User: The target is a peptidase S24/S26A/S26B/S26C domain-containing protein from Sphingobacterium: MTIDITGSIQMSNNQFFDILLPFLEKGKPIKINVVGNSMRPFICNGDQVILANCAVDELKIGRVVLANYRNKFVLHRIISIKGRKICLAGDGNTHQIEIISPSDVKAIAIAASRNSRDLHLNAKINIGLSMLWYYLRPLRKIWRKLKQTTQL

The starting nanobody is: QVQLVESGGGLVQAGGSLRLSCAASGFTNSDDIMGWYRQAPGKQRELVAAILDDGDTAYGDSVKGRFTISRGNAKNTVYLQMNSLSVEDTAVYYCARPSPDLPTFDPGQFYLYWGQGTQVTVSS

Computed backbone of the complex, before any changes:
Amino acid sequence: MTIDITGSIQMSNNQFFDILLPFLEKGKPIKINVVGNSMRPFICNGDQVILANCAVDELKIGRVVLANYRNKFVLHRIISIKGRKICLAGDGNTHQIEIISPSDVKAIAIAASRNSRDLHLNAKINIGLSMLWYYLRPLRKIWRKLKQTTQL
Amino acid sequence: QVQLVESGGGLVQAGGSLRLSCAASGFTNSDDIMGWYRQAPGKQRELVAAILDDGDTAYGDSVKGRFTISRGNAKNTVYLQMNSLSVEDTAVYYCARPSPDLPTFDPGQFYLYWGQGTQVTVSS
């Protein structure tokens, strides 16, 4: 077993947010460790992200948010906003999108770092590069399928 | 190996005090938030107190002013000082922290770990 769970129980996403909420409600930004690779290449496993309360006027295309989707939390990028419909995508995904409402947004990422180096998450050029990366999904899908079938 | 071990629970008279301890071990980095939850019989587990790596704290409304969370010299140890205890504080108390930097099967999901808990019983 890779994790000894004697006396330890892994819990659902809802209680994860409960431990953050009191600090966010006080206006305190919260540093979290990123788990997984759904935001590659811009945010990688083990990176740190600073979360803050998200005001409605901060919900903009290209921003990264912590949101509830189907009783799970995701840390993904806003790729479109149409009325009360917000579409999210993980930067590393080639198919999946999440459709949520503004009330499902629990926090916004205001900064990210890797090994104490600032990633400049919200710099205009990096937002632009991330959106270009999203629009390249059709080519990225084809490339993934080619790599899987060639098995070099 | 990853462990969260709570200790310091017991039986105490109403109005009394108790100090809980939690030791985390086997985690690769311990700069994360830690906290205490409790679960009374027939109720859902609820957040009691939390502390950030910079020492900032937060409390549930029902314990504010009576309980104090603190960190030990090592960041992987936390304490809960419980004063002015009442029968409503009777519960199993669990130490909790975010998941370690280990692979999960659900990419991008966030989890808490907590231990087996320590029983606190307040008699009237």

Where do they meet?

Reply: Every structure and binding verdict here comes from computation, not experiment. Numbering runs sequentially along each chain, without an antibody scheme.

Binder I33, L47, A50, L52 and A58 cover a helical target patch around I19, P22 and F23. In CDR2, D54 forms a salt bridge with target K28, and D56 with both K26 and K28. In CDR3, F110 rests against target F16, I32, L66 and L75, and L112 against target Q15 and I19.

User: What does L52I/G108V/L112Q do?

Reply: It is predicted to impair binding greatly. The pose shifts, I52 loses target I30, and Q112 only grazes target Q15 and I19. Glutamine may be too polar to replace leucine here, though the three mutations cannot be separated.

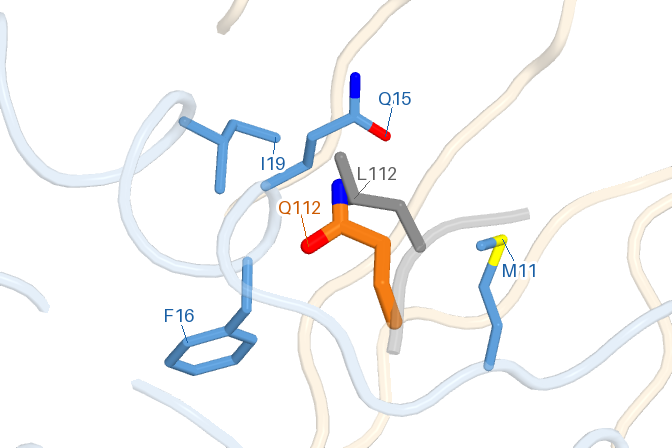
L112Q near target M11, Q15, F16 and I19, with the old side chain gray, the new orange and the target blue. Throughout, dashed lines are the polar contacts of just the one model drawn; the text goes by what most predictions agree on, which may be fewer bonds.

User: And G35D/D101W/G108Y?

Reply: This mutant is far inferior by the score, and has no reliable pose. Binder G35 lay near target I19, and G108 near target V35 and F73, so replacing these glycines may crowd the interface.

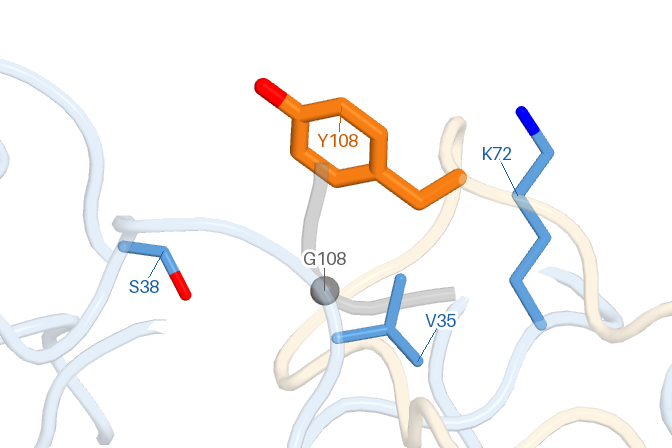
G108Y overlaid on the parent's pose, with target V35, S38 and K72.

User: How about I51K/D56Q/T104L?

Reply: A large impairment of binding is predicted, again without a trustworthy pose. Neutral glutamine cannot keep D56's salt bridges to target K26 and K28, which plausibly contributes.

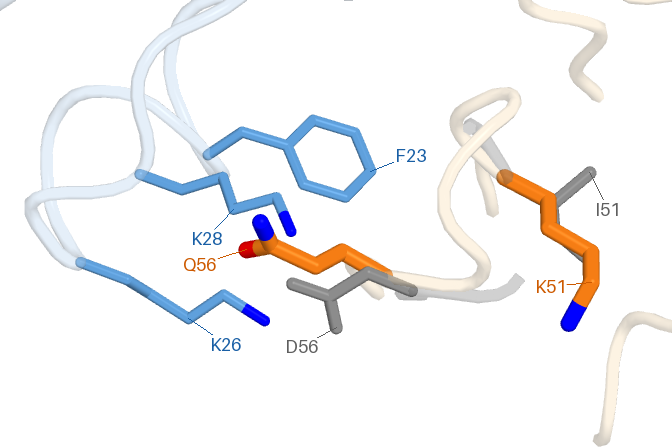
D56Q/I51K overlaid on the parent's pose, with target F23, K26 and K28.

User: What happens with T57R/A58S/S99V?

Reply: It is inferior by the score. R57 keeps the backbone hydrogen bond to target K26, and S58 still meets target P22 and F23. However, binder I33, L47 and L112 each lose a contact with the helical patch, suggesting looser hydrophobic packing.

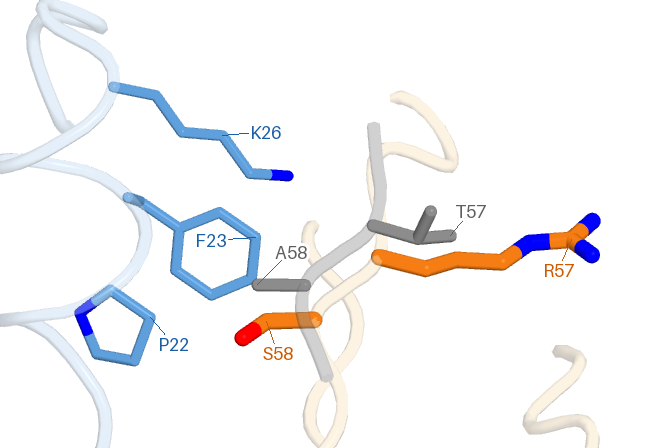
A58S/T57R beside target P22, F23 and K26.

User: And D101N/F110L/L112M?

Reply: This is predicted to improve binding, and becomes the parent. The pose shifts. Where D101 had no stable contact, N101 hydrogen-bonds to target N33 and touches V35. L110 keeps target F16 but trades I32, L66 and L75 for N13, F17 and F73, while its backbone bonds to target S12 and N13. M112 adds target S12 and F16 to the old packing and pairs backbones with target Q10. A smaller residue at 110 and a flexible one at 112 may let CDR3 settle close enough for backbone pairing, but no mutation earns the credit alone.

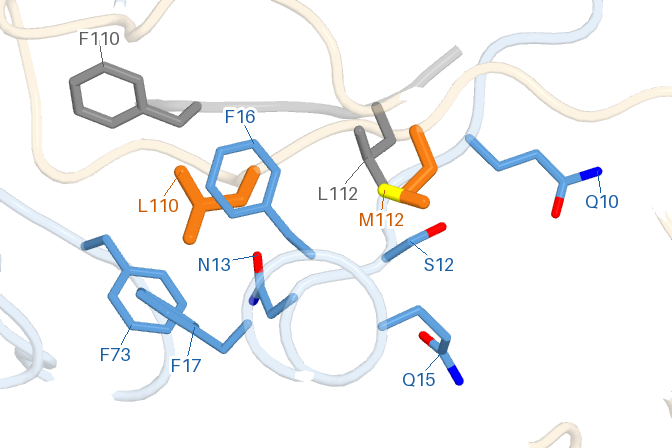
F110L/L112M among target Q10, S12, N13, F16 and F73.

User: What about N29F/D56R/Q109I?

Reply: By the score it is far inferior, with no dependable pose. Arginine would bring positive charge to target K26 and K28, probably turning attraction into repulsion. Isoleucine also cannot reproduce Q109's hydrogen bond to target N13.

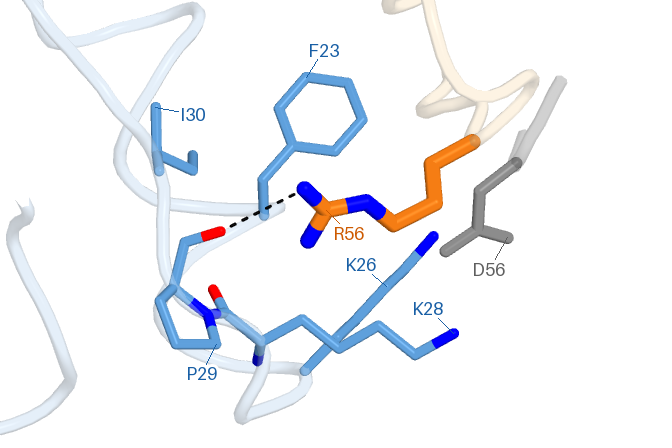
D56R near target F23, K26 and K28.

User: How does D31N/Y111P/M112L fare?

Reply: It is predicted to impair binding. Y111 lay along target I9, Q10 and M11, whereas P111 meets target F16 and F73. L112 retains only target Q15, losing the backbone bond to Q10. Proline's constrained backbone may disturb this stretch.

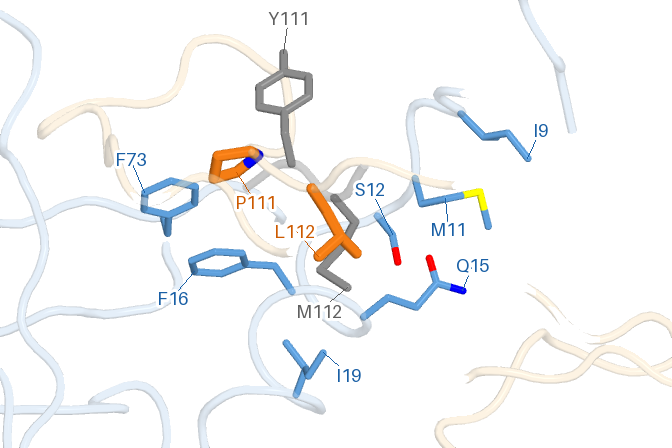
M112L/Y111P with target I9, M11, Q15, F16 and F73.

User: And D56Q/N101V/P107Q?

Reply: The score rates it inferior. Q56 gives up both salt bridges, V101 loses the hydrogen bond to target N33, and Q107 loses proline's packing against target Y69, K72 and V74. Any of these could matter.

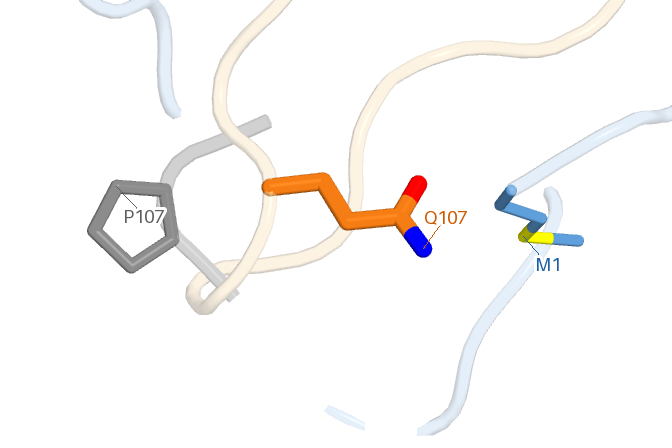
P107Q near target M1, with the parent overlaid on the mutant's pose.

User: What does G35S/I51L/N101R do?

Reply: Predicted binding is severely impaired. R101 loses target N33 and V35, the pose moves, and binder I33 and A50 lose contacts on the helical patch. Arginine may be too long for asparagine's place, though the other mutations could also displace the binder.

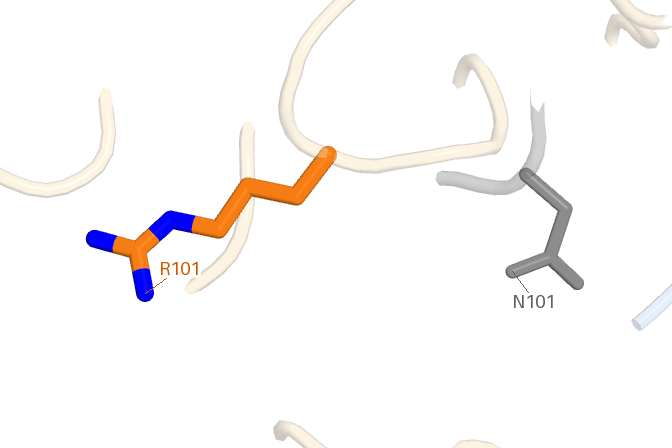
N101R with the parent overlaid on the mutant's pose and no target residue close enough to draw.

User: How about T57S/L102Y/G108R?

Reply: It is inferior by the score. Y102 keeps its backbone bonds and reaches target F16 and L20, but leaves L75. R108 loses glycine's backbone pairing with target F73, which the added aromatic packing may not make up for.

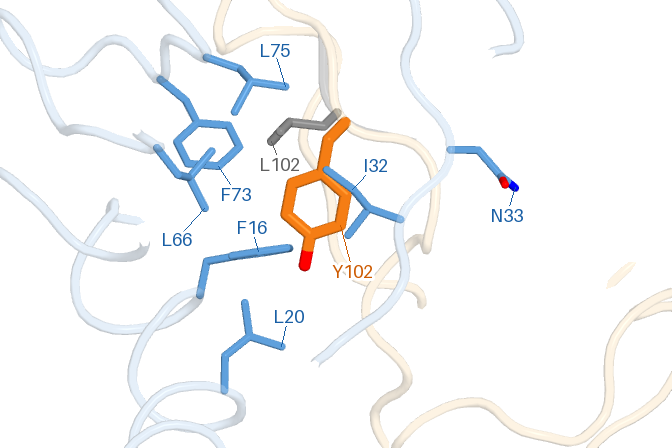
L102Y among target F16, L20, I32, L66 and L75.

User: And A50K/D106F/P107E?

Reply: This is predicted to impair binding sharply, and no credible pose emerges. A50 sat against target I19 and F23, a hydrophobic surface that probably suits a long, charged lysine poorly. Losing P107's packing could add to the cost.

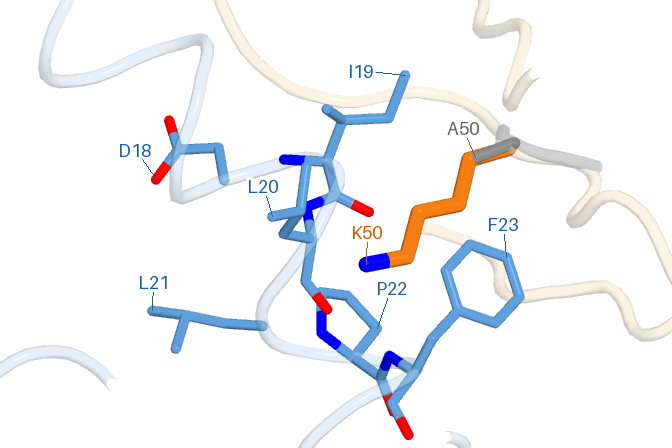
A50K overlaid on the parent's pose, with target I19, P22 and F23.

User: What happens with A58M/P100Q/G108I?

Reply: The mutant scores as inferior. M58 and Q100 preserve the earlier contacts. I108 leans on target F73 and V74 but loses the backbone bond to F73, suggesting that a branched side chain obstructs close pairing.

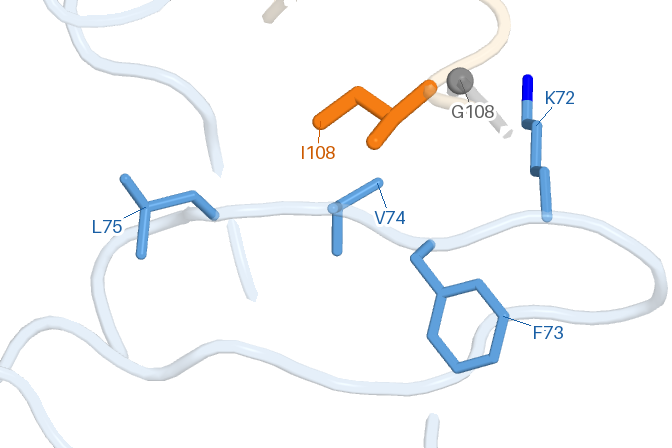
G108I beside target K72, F73, V74 and L75.

User: And N29R/G35L/T104N?

Reply: It is far inferior by the score and cannot be placed reliably. T104 packed against target V34 and L75 while hydrogen-bonding with V35 and S38, a double role that asparagine may not fill. Leucine at binder position 35 may also crowd target I19.

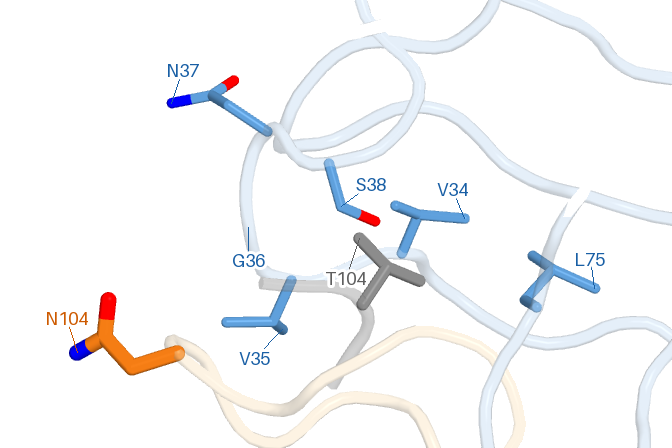
T104N overlaid on the parent's pose, with target V34, V35, S38 and L75.

User: What about P107L/G108Y/L110W?

Reply: Binding is predicted to be impaired. L107 has no lasting contact, Y108 touches target K72 instead of pairing with F73, and W110 keeps most of its packing but loses the bonds to target S12 and N13. The extra bulk seems to cost backbone hydrogen bonds.

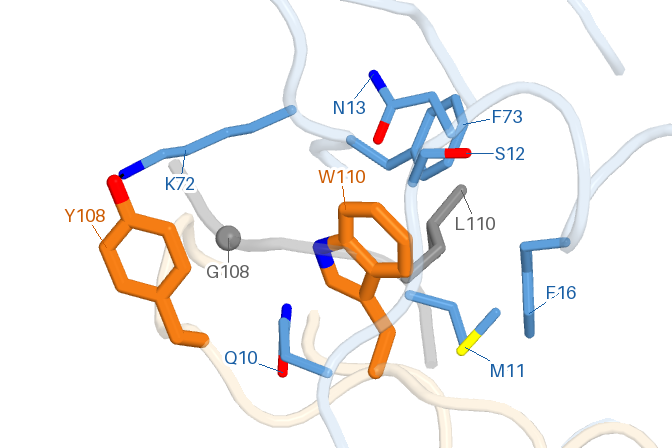
L110W/G108Y with target S12, N13, F16, K72 and F73.

User: And P107Y/G108A/L110F?

Reply: It is about level by the score, so the parent stays. Y107 retains target K72 and V74. A108 and F110 preserve their backbone bonds, and A108 adds packing on target F73. Losses elsewhere, including binder Q109's bond to target N13, may offset that gain.

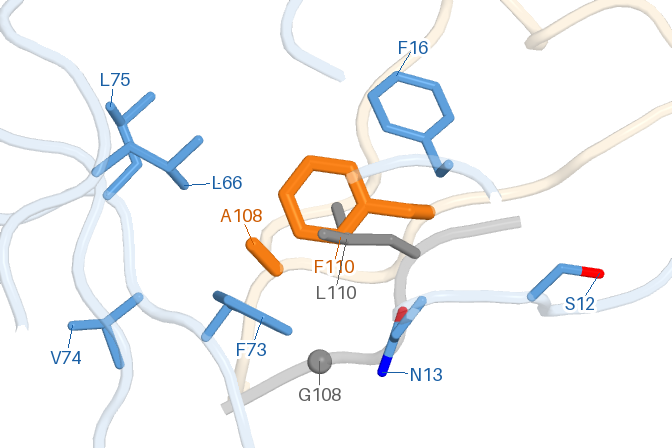
L110F/G108A with target S12, N13, F16, L66 and F73.

User: How does P107L/L110Y/M112T fare?

Reply: It is predicted to impair binding. L107 disengages, Y110 keeps only target F16, and T112 merely brushes target Q10 and M11. The backbone bonds from 110 and 112 disappear, and threonine is probably too short and polar to replace methionine against the helix.

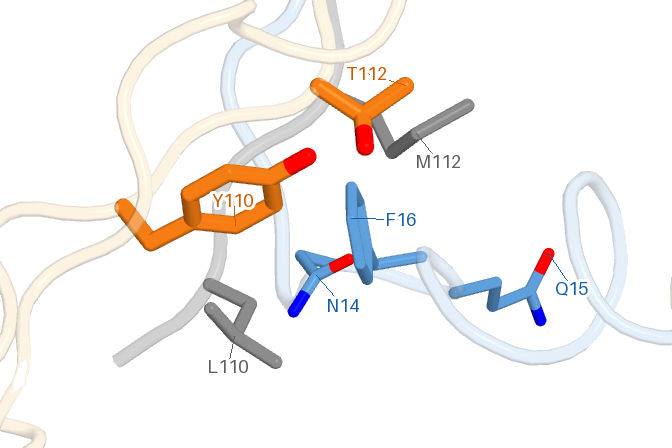
L110Y/M112T near target N14, Q15 and F16, with the parent overlaid on the mutant's pose.

User: And P103H/D106P/G108A?

Reply: This mutant is superior by the score and becomes the parent. H103 rests on target V35, which proline only grazed. P106 meets target H76, where aspartate had no stable partner. A108 again adds packing on target F73 while keeping the backbone bond. These additions apparently outweigh lost contacts with target V34, Y69 and N13, although their separate contributions are unknown.

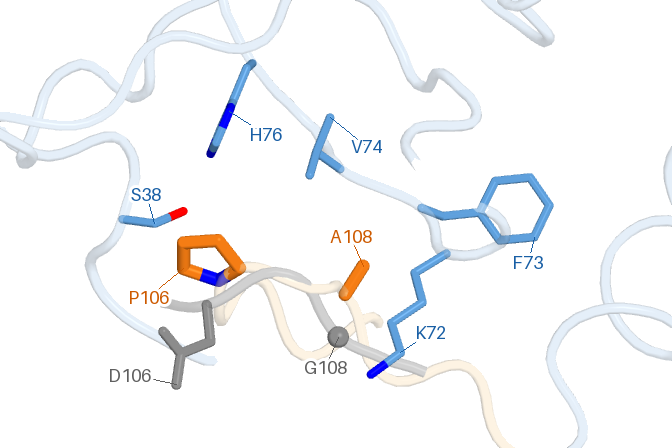
D106P/G108A with target S38, K72, F73, V74 and H76.

User: Which design is best overall?

Reply: The one carrying D101N/P103H/D106P/G108A/F110L/L112M, far superior to the start by the score: QVQLVESGGGLVQAGGSLRLSCAASGFTNSDDIMGWYRQAPGKQRELVAAILDDGDTAYGDSVKGRFTISRGNAKNTVYLQMNSLSVEDTAVYYCARPSPNLHTFPPAQLYMYWGQGTQVTVSS

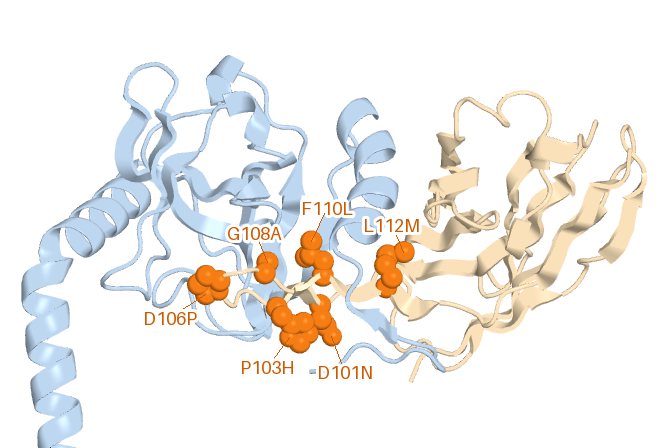
The final complex, with the target pale blue, the binder pale orange and side chains that differ from the start as orange spheres.

User: What does this target want from a binder?

Reply: The predictions favor hydrophobic cover for target I19, P22 and F23, supplied by binder I33, L47, A50, L52 and A58, with acidic D54 and D56 facing the neighboring target lysines.

They also favor a CDR3 whose backbone pairs with target Q10, S12, N33, V35 and F73. On the binder, that goes with asparagine at 101 for hydrogen bonding, leucine at 102 for packing, threonine at 104 for both, glycine or alanine at 108, leucine at 110 and flexible methionine at 112. H103, P106 and P107 add packing, and Y107 and F110 are tolerated in one combination.

Since mutations always come in groups here, the warnings are inferences. The predictions disfavor replacing binder G35, putting lysine at 50, removing the negative charge at 56, going beyond alanine at 108, using tyrosine or tryptophan at 110, and making 112 polar. Extra packing appears useful only while the backbone hydrogen bonds survive.